The target is a thioredoxin family protein from Oligoflexus.

Target sequence: MNEIQGSEAFQSKIIATGGSFLLDFWGPSCAPCIDLNRALEALENDYHGKLTFVKINADEEIDIATQYGIRGLPTLILIHKGKIVDRWIGVMAMATLKAKLDKALGALM

Starting nanobody, numbered sequentially along the chain: EVQLVESGGGLVQTGDSLRLSCAASGSTSSINDVAWFRQAPGKQRELVARVRKDGRLEYADFAKVRFTISRDTAKQTVYLQMSSLRPEDTAVYYCAVTTKPAMYWGQGTQVTVSS

The two are predicted to dock like this:
Amino acid sequence: MNEIQGSEAFQSKIIATGGSFLLDFWGPSCAPCIDLNRALEALENDYHGKLTFVKINADEEIDIATQYGIRGLPTLILIHKGKIVDRWIGVMAMATLKAKLDKALGALM
Amino acid sequence: EVQLVESGGGLVQTGDSLRLSCAASGSTSSINDVAWFRQAPGKQRELVARVRKDGRLEYADFAKVRFTISRDTAKQTVYLQMSSLRPEDTAVYYCAVTTKPAMYWGQGTQVTVSS
């Protein structure tokens, strides 16, 4: 899972591309984040060509986290064509995560 | 979900003491750990102190001698007592709690220590 560092990389690689991205806001001091990141890494290849997974360290990327109103971790934000489509807070079971992603992607068609 | 509101920050002089407070509301019975973090200008957010679910205390090296974290579960309040403050302690201080699925923090309170 690729990590975005810096506002310029965030703008050029995520916002300006017109694609679909799942932003994973996490932190090294966030124990629940470890479990969610493990689940995302297991699912990532299932969404190749559909949804690009990226992680953003909320303790390092304060400006990006503030822009998206991040006050809890982990937080997932689904971006399509530079716009927020959906968001979720907290670790969840892999089956629940898959269902949420598939529903949100289906709604984009 | 847990909502957190930090207070007690301000402008102080080198050598001063300051007590920060954090009021927790919402699903407070689900809180495992409580902590204070700080973010200085141009730096990443870093741990200051934590109280574990079992009551164990953890401090960053810079805080071990000068800062004390405490928790009043009856008032749903977390405190950070800071003493012998230095200009390098200037930062936004965030209260944080960890629940099983998530970690939450508040808006932060500014502490500015002048020379």

All the structures and effects described here come from a prediction model rather than from measurement, and real binding may differ.

## Round 1: A102N

We begin with the starting nanobody as our reference. A102N changes a CDR3 alanine that lightly brushes the target's Pro32, Leu73, Pro74, Ile89 and Gly90. The variant is predicted to bind far more weakly, and the model cannot place it with confidence. These surroundings are largely nonpolar, so an amide probably gives up water without finding hydrogen-bond partners.

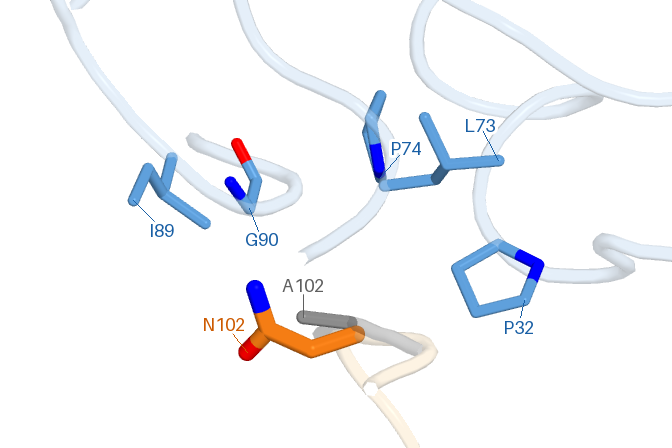
A102N near the target's Pro32, Leu73, Pro74, Ile89 and Gly90, with the old side chain gray, the new one orange and target residues blue. Throughout, dashed lines are the polar contacts of just the one model drawn; the text follows the consensus of the predictions, so the two can differ.

## Round 2: T99S

Also in CDR3, T99S removes a methyl group from a threonine that grazes the target's Pro32. Predicted binding weakens. The serine makes no consistent contact, so the methyl may supply a little packing or help shape the loop.

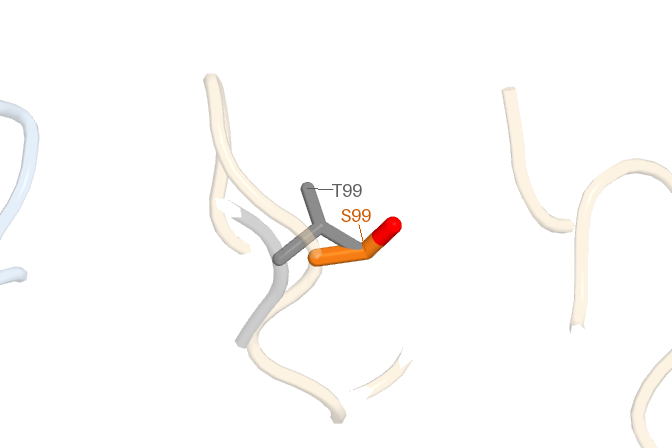
T99S, with no target residue close enough to be drawn.

## Round 3: Y104D

The binder's Tyr104, in CDR3, skims the target's Arg71, Gly72 and Ile89. With Y104D, the nanobody is predicted to bind much more weakly, and no reliable pose emerges. A nearby arginine does not guarantee a salt bridge, and a short, charged side chain may be costly to shield from water here.

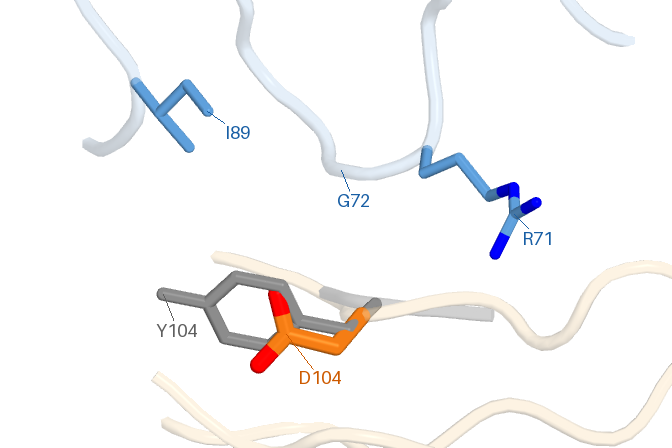
Y104D, overlaid on the reference pose, beside the target's Arg71, Gly72 and Ile89.

## Round 4: R50K

Now to CDR2, where R50K replaces an arginine in faint contact with the target's Ser29. This variant is expected to bind more weakly. Lysine keeps the charge but loses steady contact, suggesting that arginine's reach or its broad hydrogen-bonding tip matters.

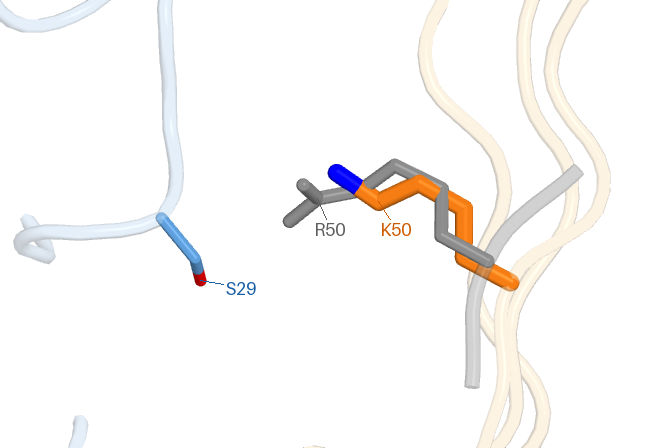
R50K beside the target's Ser29.

## Round 5: Y104F

Y104F takes the hydroxyl off the binder's tyrosine at the edge of the target's Arg71, Gly72 and Ile89. Predicted binding stays about the same, and we keep the reference. Phenylalanine makes the same light contacts, so the hydroxyl appears dispensable.

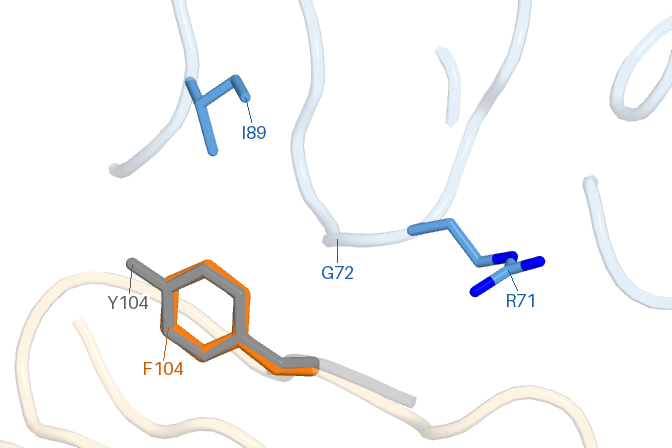
Y104F next to the target's Arg71, Gly72 and Ile89.

## Round 6: M103A

The binder's Met103, in CDR3, rests against the target's Cys30 and forms a backbone-to-backbone hydrogen bond with its Leu73. M103A shortens the side chain, and the result is predicted to bind more weakly.

The backbone bond survives, but the Cys30 contact goes. The binder's Tyr104 and Trp105 gain packing on the target's Ile89 and Gly72, respectively. Meanwhile its framework loses Phe37's contact with Ser29, Gln44's with Glu60 and Arg45's backbone bond to Asp59. Methionine's bulk may help seat the whole nanobody.

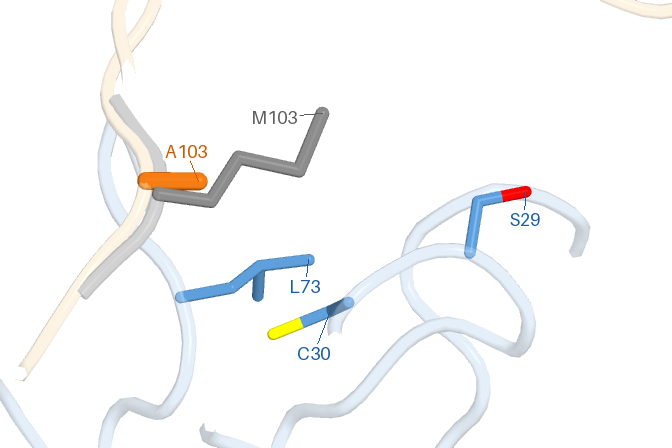
M103A among the target's Ser29, Cys30 and Leu73.

## Round 7: Y104H

Y104H puts a smaller, more polar ring where the binder's tyrosine brushes the target's Arg71, Gly72 and Ile89. The model predicts far weaker binding and finds no convincing pose. Being aromatic is apparently not enough, though such light contacts do not explain so large a loss.

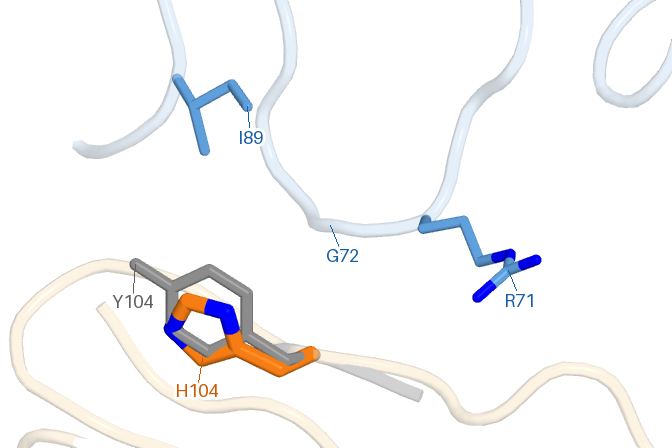
Y104H, superimposed on the reference pose, with the target's Arg71, Gly72 and Ile89.

## Round 8: M103S

M103S swaps the binder's methionine, which lies against the target's Cys30 and bonds through its backbone to Leu73, for serine. Binding is predicted to be much weaker, with no dependable pose. Serine presumably loses the packing, as alanine does, and also brings a hydroxyl into a spot suited to nonpolar atoms.

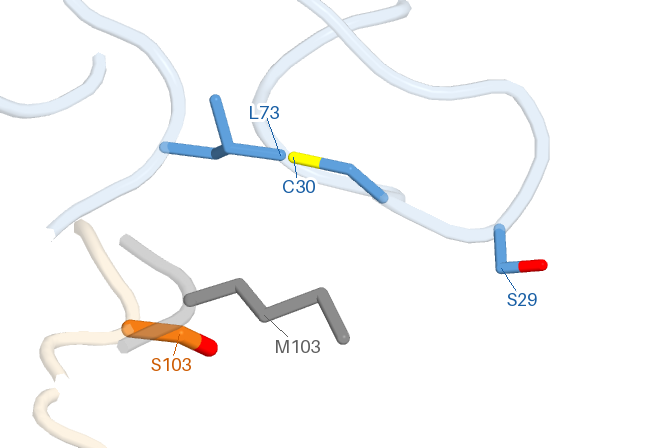
M103S near the target's Ser29, Cys30 and Leu73.

## Round 9: M103L

M103L offers a branched hydrophobic side chain in place of that same methionine, by the target's Cys30 and Leu73. The prediction is essentially unchanged, so methionine stays. Leucine preserves both the Cys30 packing and the Leu73 backbone bond, which suggests that nonpolar bulk matters more than sulfur.

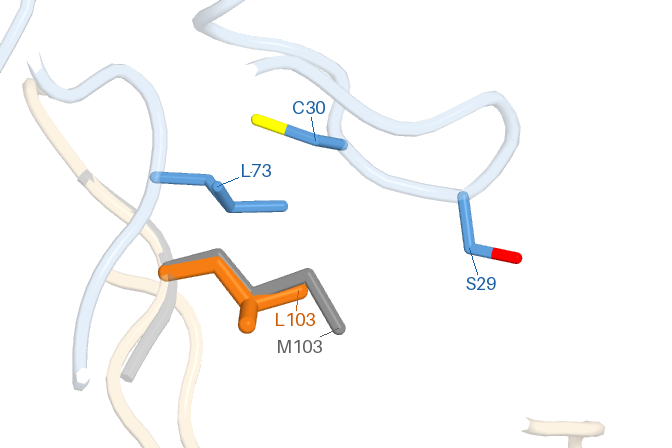
M103L alongside the target's Ser29, Cys30 and Leu73.

## Round 10: A102P

A102P places proline where the binder's alanine just reaches the target's Pro32, Leu73, Pro74, Ile89 and Gly90. The variant is predicted to bind far more weakly, and its placement is uncertain. Proline is nonpolar, but it restricts the backbone, perhaps disrupting the hydrogen bonds that the binder's neighbouring residues 101 and 103 make to the target.

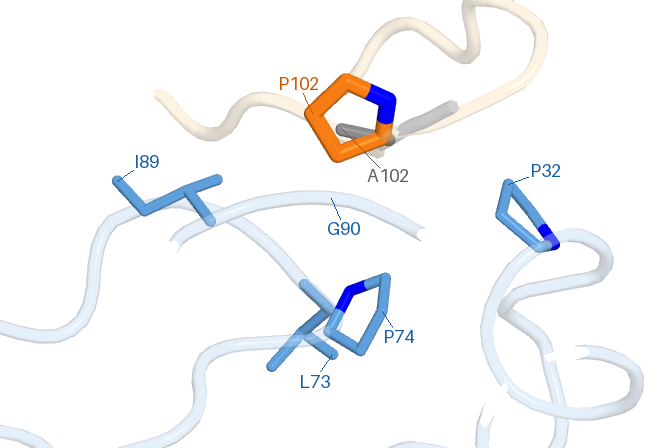
A102P, laid onto the reference pose, amid the target's Pro32, Leu73, Pro74, Ile89 and Gly90.

## Round 11: P101I

The binder's Pro101, in CDR3, makes a backbone-to-backbone hydrogen bond with the target's Val91. After P101I, the nanobody is predicted to bind more tightly, and this becomes our reference. Isoleucine keeps the bond and adds packing against Val91, while the binder's Trp105 gains contact with the target's Gly72. A branched side chain meeting a hydrophobic partner probably accounts for the gain.

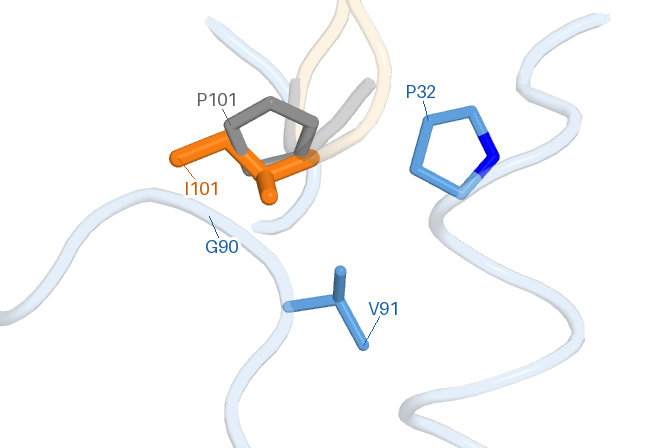
P101I by the target's Pro32, Gly90 and Val91.

## Round 12: R50I

R50I exchanges the CDR2 arginine that grazes the target's Ser29 for a hydrophobic residue. Weaker binding is predicted. Like lysine, isoleucine holds no lasting contact, again pointing to arginine's long, polar side chain as useful here.

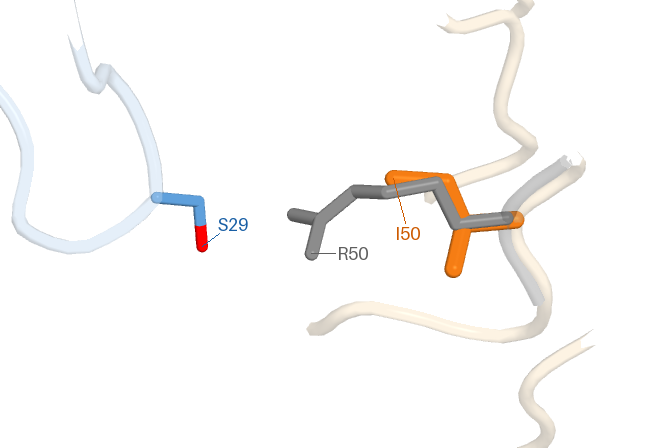
R50I near the target's Ser29.

## Round 13: Y104I

Y104I removes the binder's aromatic ring from beside the target's Arg71, Gly72 and Ile89. Predicted binding holds about level, and the reference stands. Isoleucine still brushes Arg71 and Gly72, though no longer Ile89, so neither the ring nor that contact seems essential.

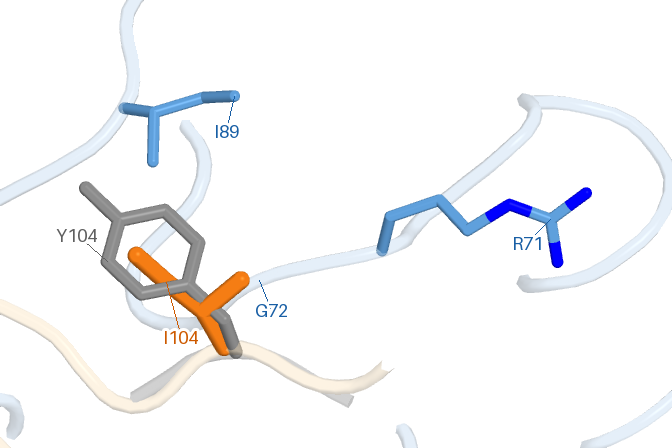
Y104I with the target's Arg71, Gly72 and Ile89.

## Round 14: A102L

A102L enlarges the binder's alanine, which sits loosely against the target's Pro32, Leu73, Pro74, Ile89 and Gly90. This variant is predicted to bind more tightly, and it takes over as the reference, carrying Ile101 with it.

Leucine packs against Gly72, Leu73 and Ile89. It likely fills nonpolar space that alanine leaves open, without asparagine's polarity or proline's backbone constraint. Elsewhere, the binder's Arg45 gains packing on the target's Ile62, its Arg50 hydrogen-bonds to the Ser29 backbone, and its Gly106 backbone bonds to Arg71.

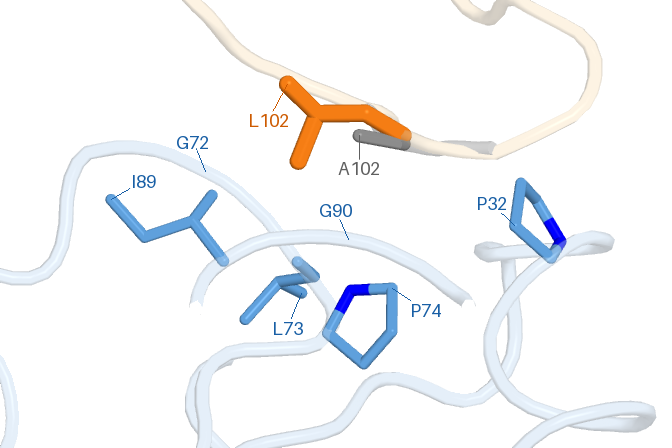
A102L surrounded by the target's Pro32, Gly72, Leu73, Pro74, Ile89 and Gly90.

## Round 15: I101D and M103S

Here I101D and M103S arrive together. The binder's Ile101 packs against the target's Val91 and its Met103 against Cys30, with backbone bonds to Val91 and Leu73, respectively. The pair is predicted to bind more weakly.

Both backbone bonds persist, and the binder's Trp105 picks up the target's Ile70, but the packing on Val91 and Cys30 disappears. Lost nonpolar contact is the likely cause. M103S was already unfavorable alone, so we cannot tell how much aspartate contributes.

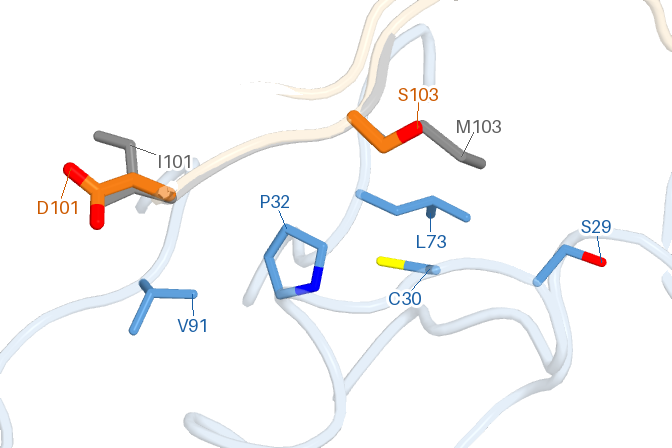
I101D and M103S with the target's Ser29, Cys30, Pro32, Leu73 and Val91.

## Round 16: I101T and Y104N

I101T changes the residue that packs on and backbone-bonds to the target's Val91, while Y104N replaces the tyrosine skimming its Arg71 and Gly72. The combination is predicted to bind more tightly, and both mutations enter the reference.

Threonine, branched like isoleucine, retains both Val91 interactions, and asparagine keeps the light touch on Arg71 and Gly72. The binder's Trp105 gains packing on the target's Ile70, while its Arg45 loses Ile62 and its Arg50 loses the bond to Ser29. These contacts do not clearly explain the gain, and neither mutation can be credited alone.

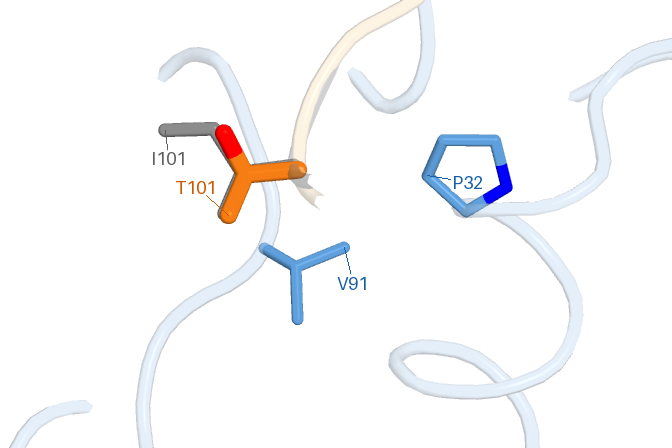
I101T, one of this round's mutations, beside the target's Pro32 and Val91.

## Round 17: N104W

N104W puts a large ring in place of the binder's asparagine, which only brushes the target's Arg71 and Gly72. The variant is predicted to bind more weakly, so asparagine stays. Yet tryptophan packs against both residues, the binder's Arg45 forms a salt bridge with the target's Asp59, and its Arg50 regains the Ser29 backbone bond. The contacts leave this loss unexplained: more contact need not mean a better design.

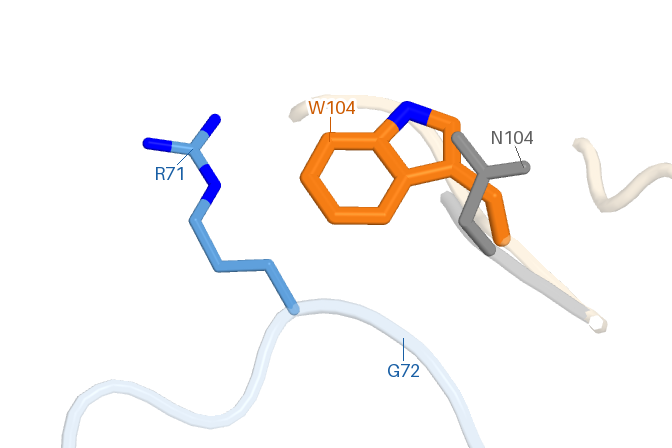
N104W against the target's Arg71 and Gly72.

## What this target wants

The best design is the reference from round 16, which differs from the start by P101T, A102L and Y104N. It is predicted to bind far more tightly than the starting nanobody, with a confidently modelled interface.

Final sequence: EVQLVESGGGLVQTGDSLRLSCAASGSTSSINDVAWFRQAPGKQRELVARVRKDGRLEYADFAKVRFTISRDTAKQTVYLQMSSLRPEDTAVYYCAVTTKTLMNWGQGTQVTVSS

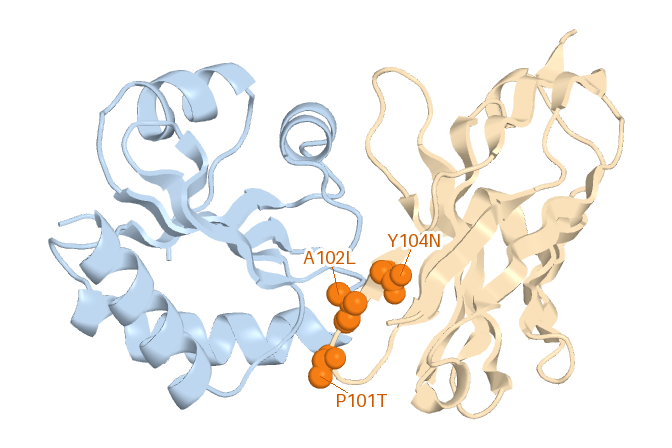
The final complex, with the target pale blue, the binder pale orange and the side chains that differ from the start as orange spheres.

The predictions favor a binder whose residues 101, 103 and 105 hydrogen-bond, backbone to backbone, with the target's Val91, Leu73 and Arg71. Around those bonds, they favor isoleucine or threonine at 101 to pack on Val91, leucine at 102 against Gly72, Leu73 and Ile89, and methionine or leucine at 103 against Cys30.

The binder's Trp105 covers the target's Ile70 through Leu73. Its Phe37, Gln39, Gln44, Arg45 and Thr98 meet the target's Ser29, Ile62, Glu60, Asp59 and Pro32, respectively. None of these binder positions was varied, so their preferences remain untested.

The binder's position 104 is less clear-cut: tyrosine, phenylalanine and isoleucine fare similarly, and asparagine does well in the company of Thr101. The predictions argue against aspartate, histidine or tryptophan there, against asparagine or proline at 102, and against small residues at 103. They also favor keeping the binder's Arg50 and Thr99, however light their contacts look.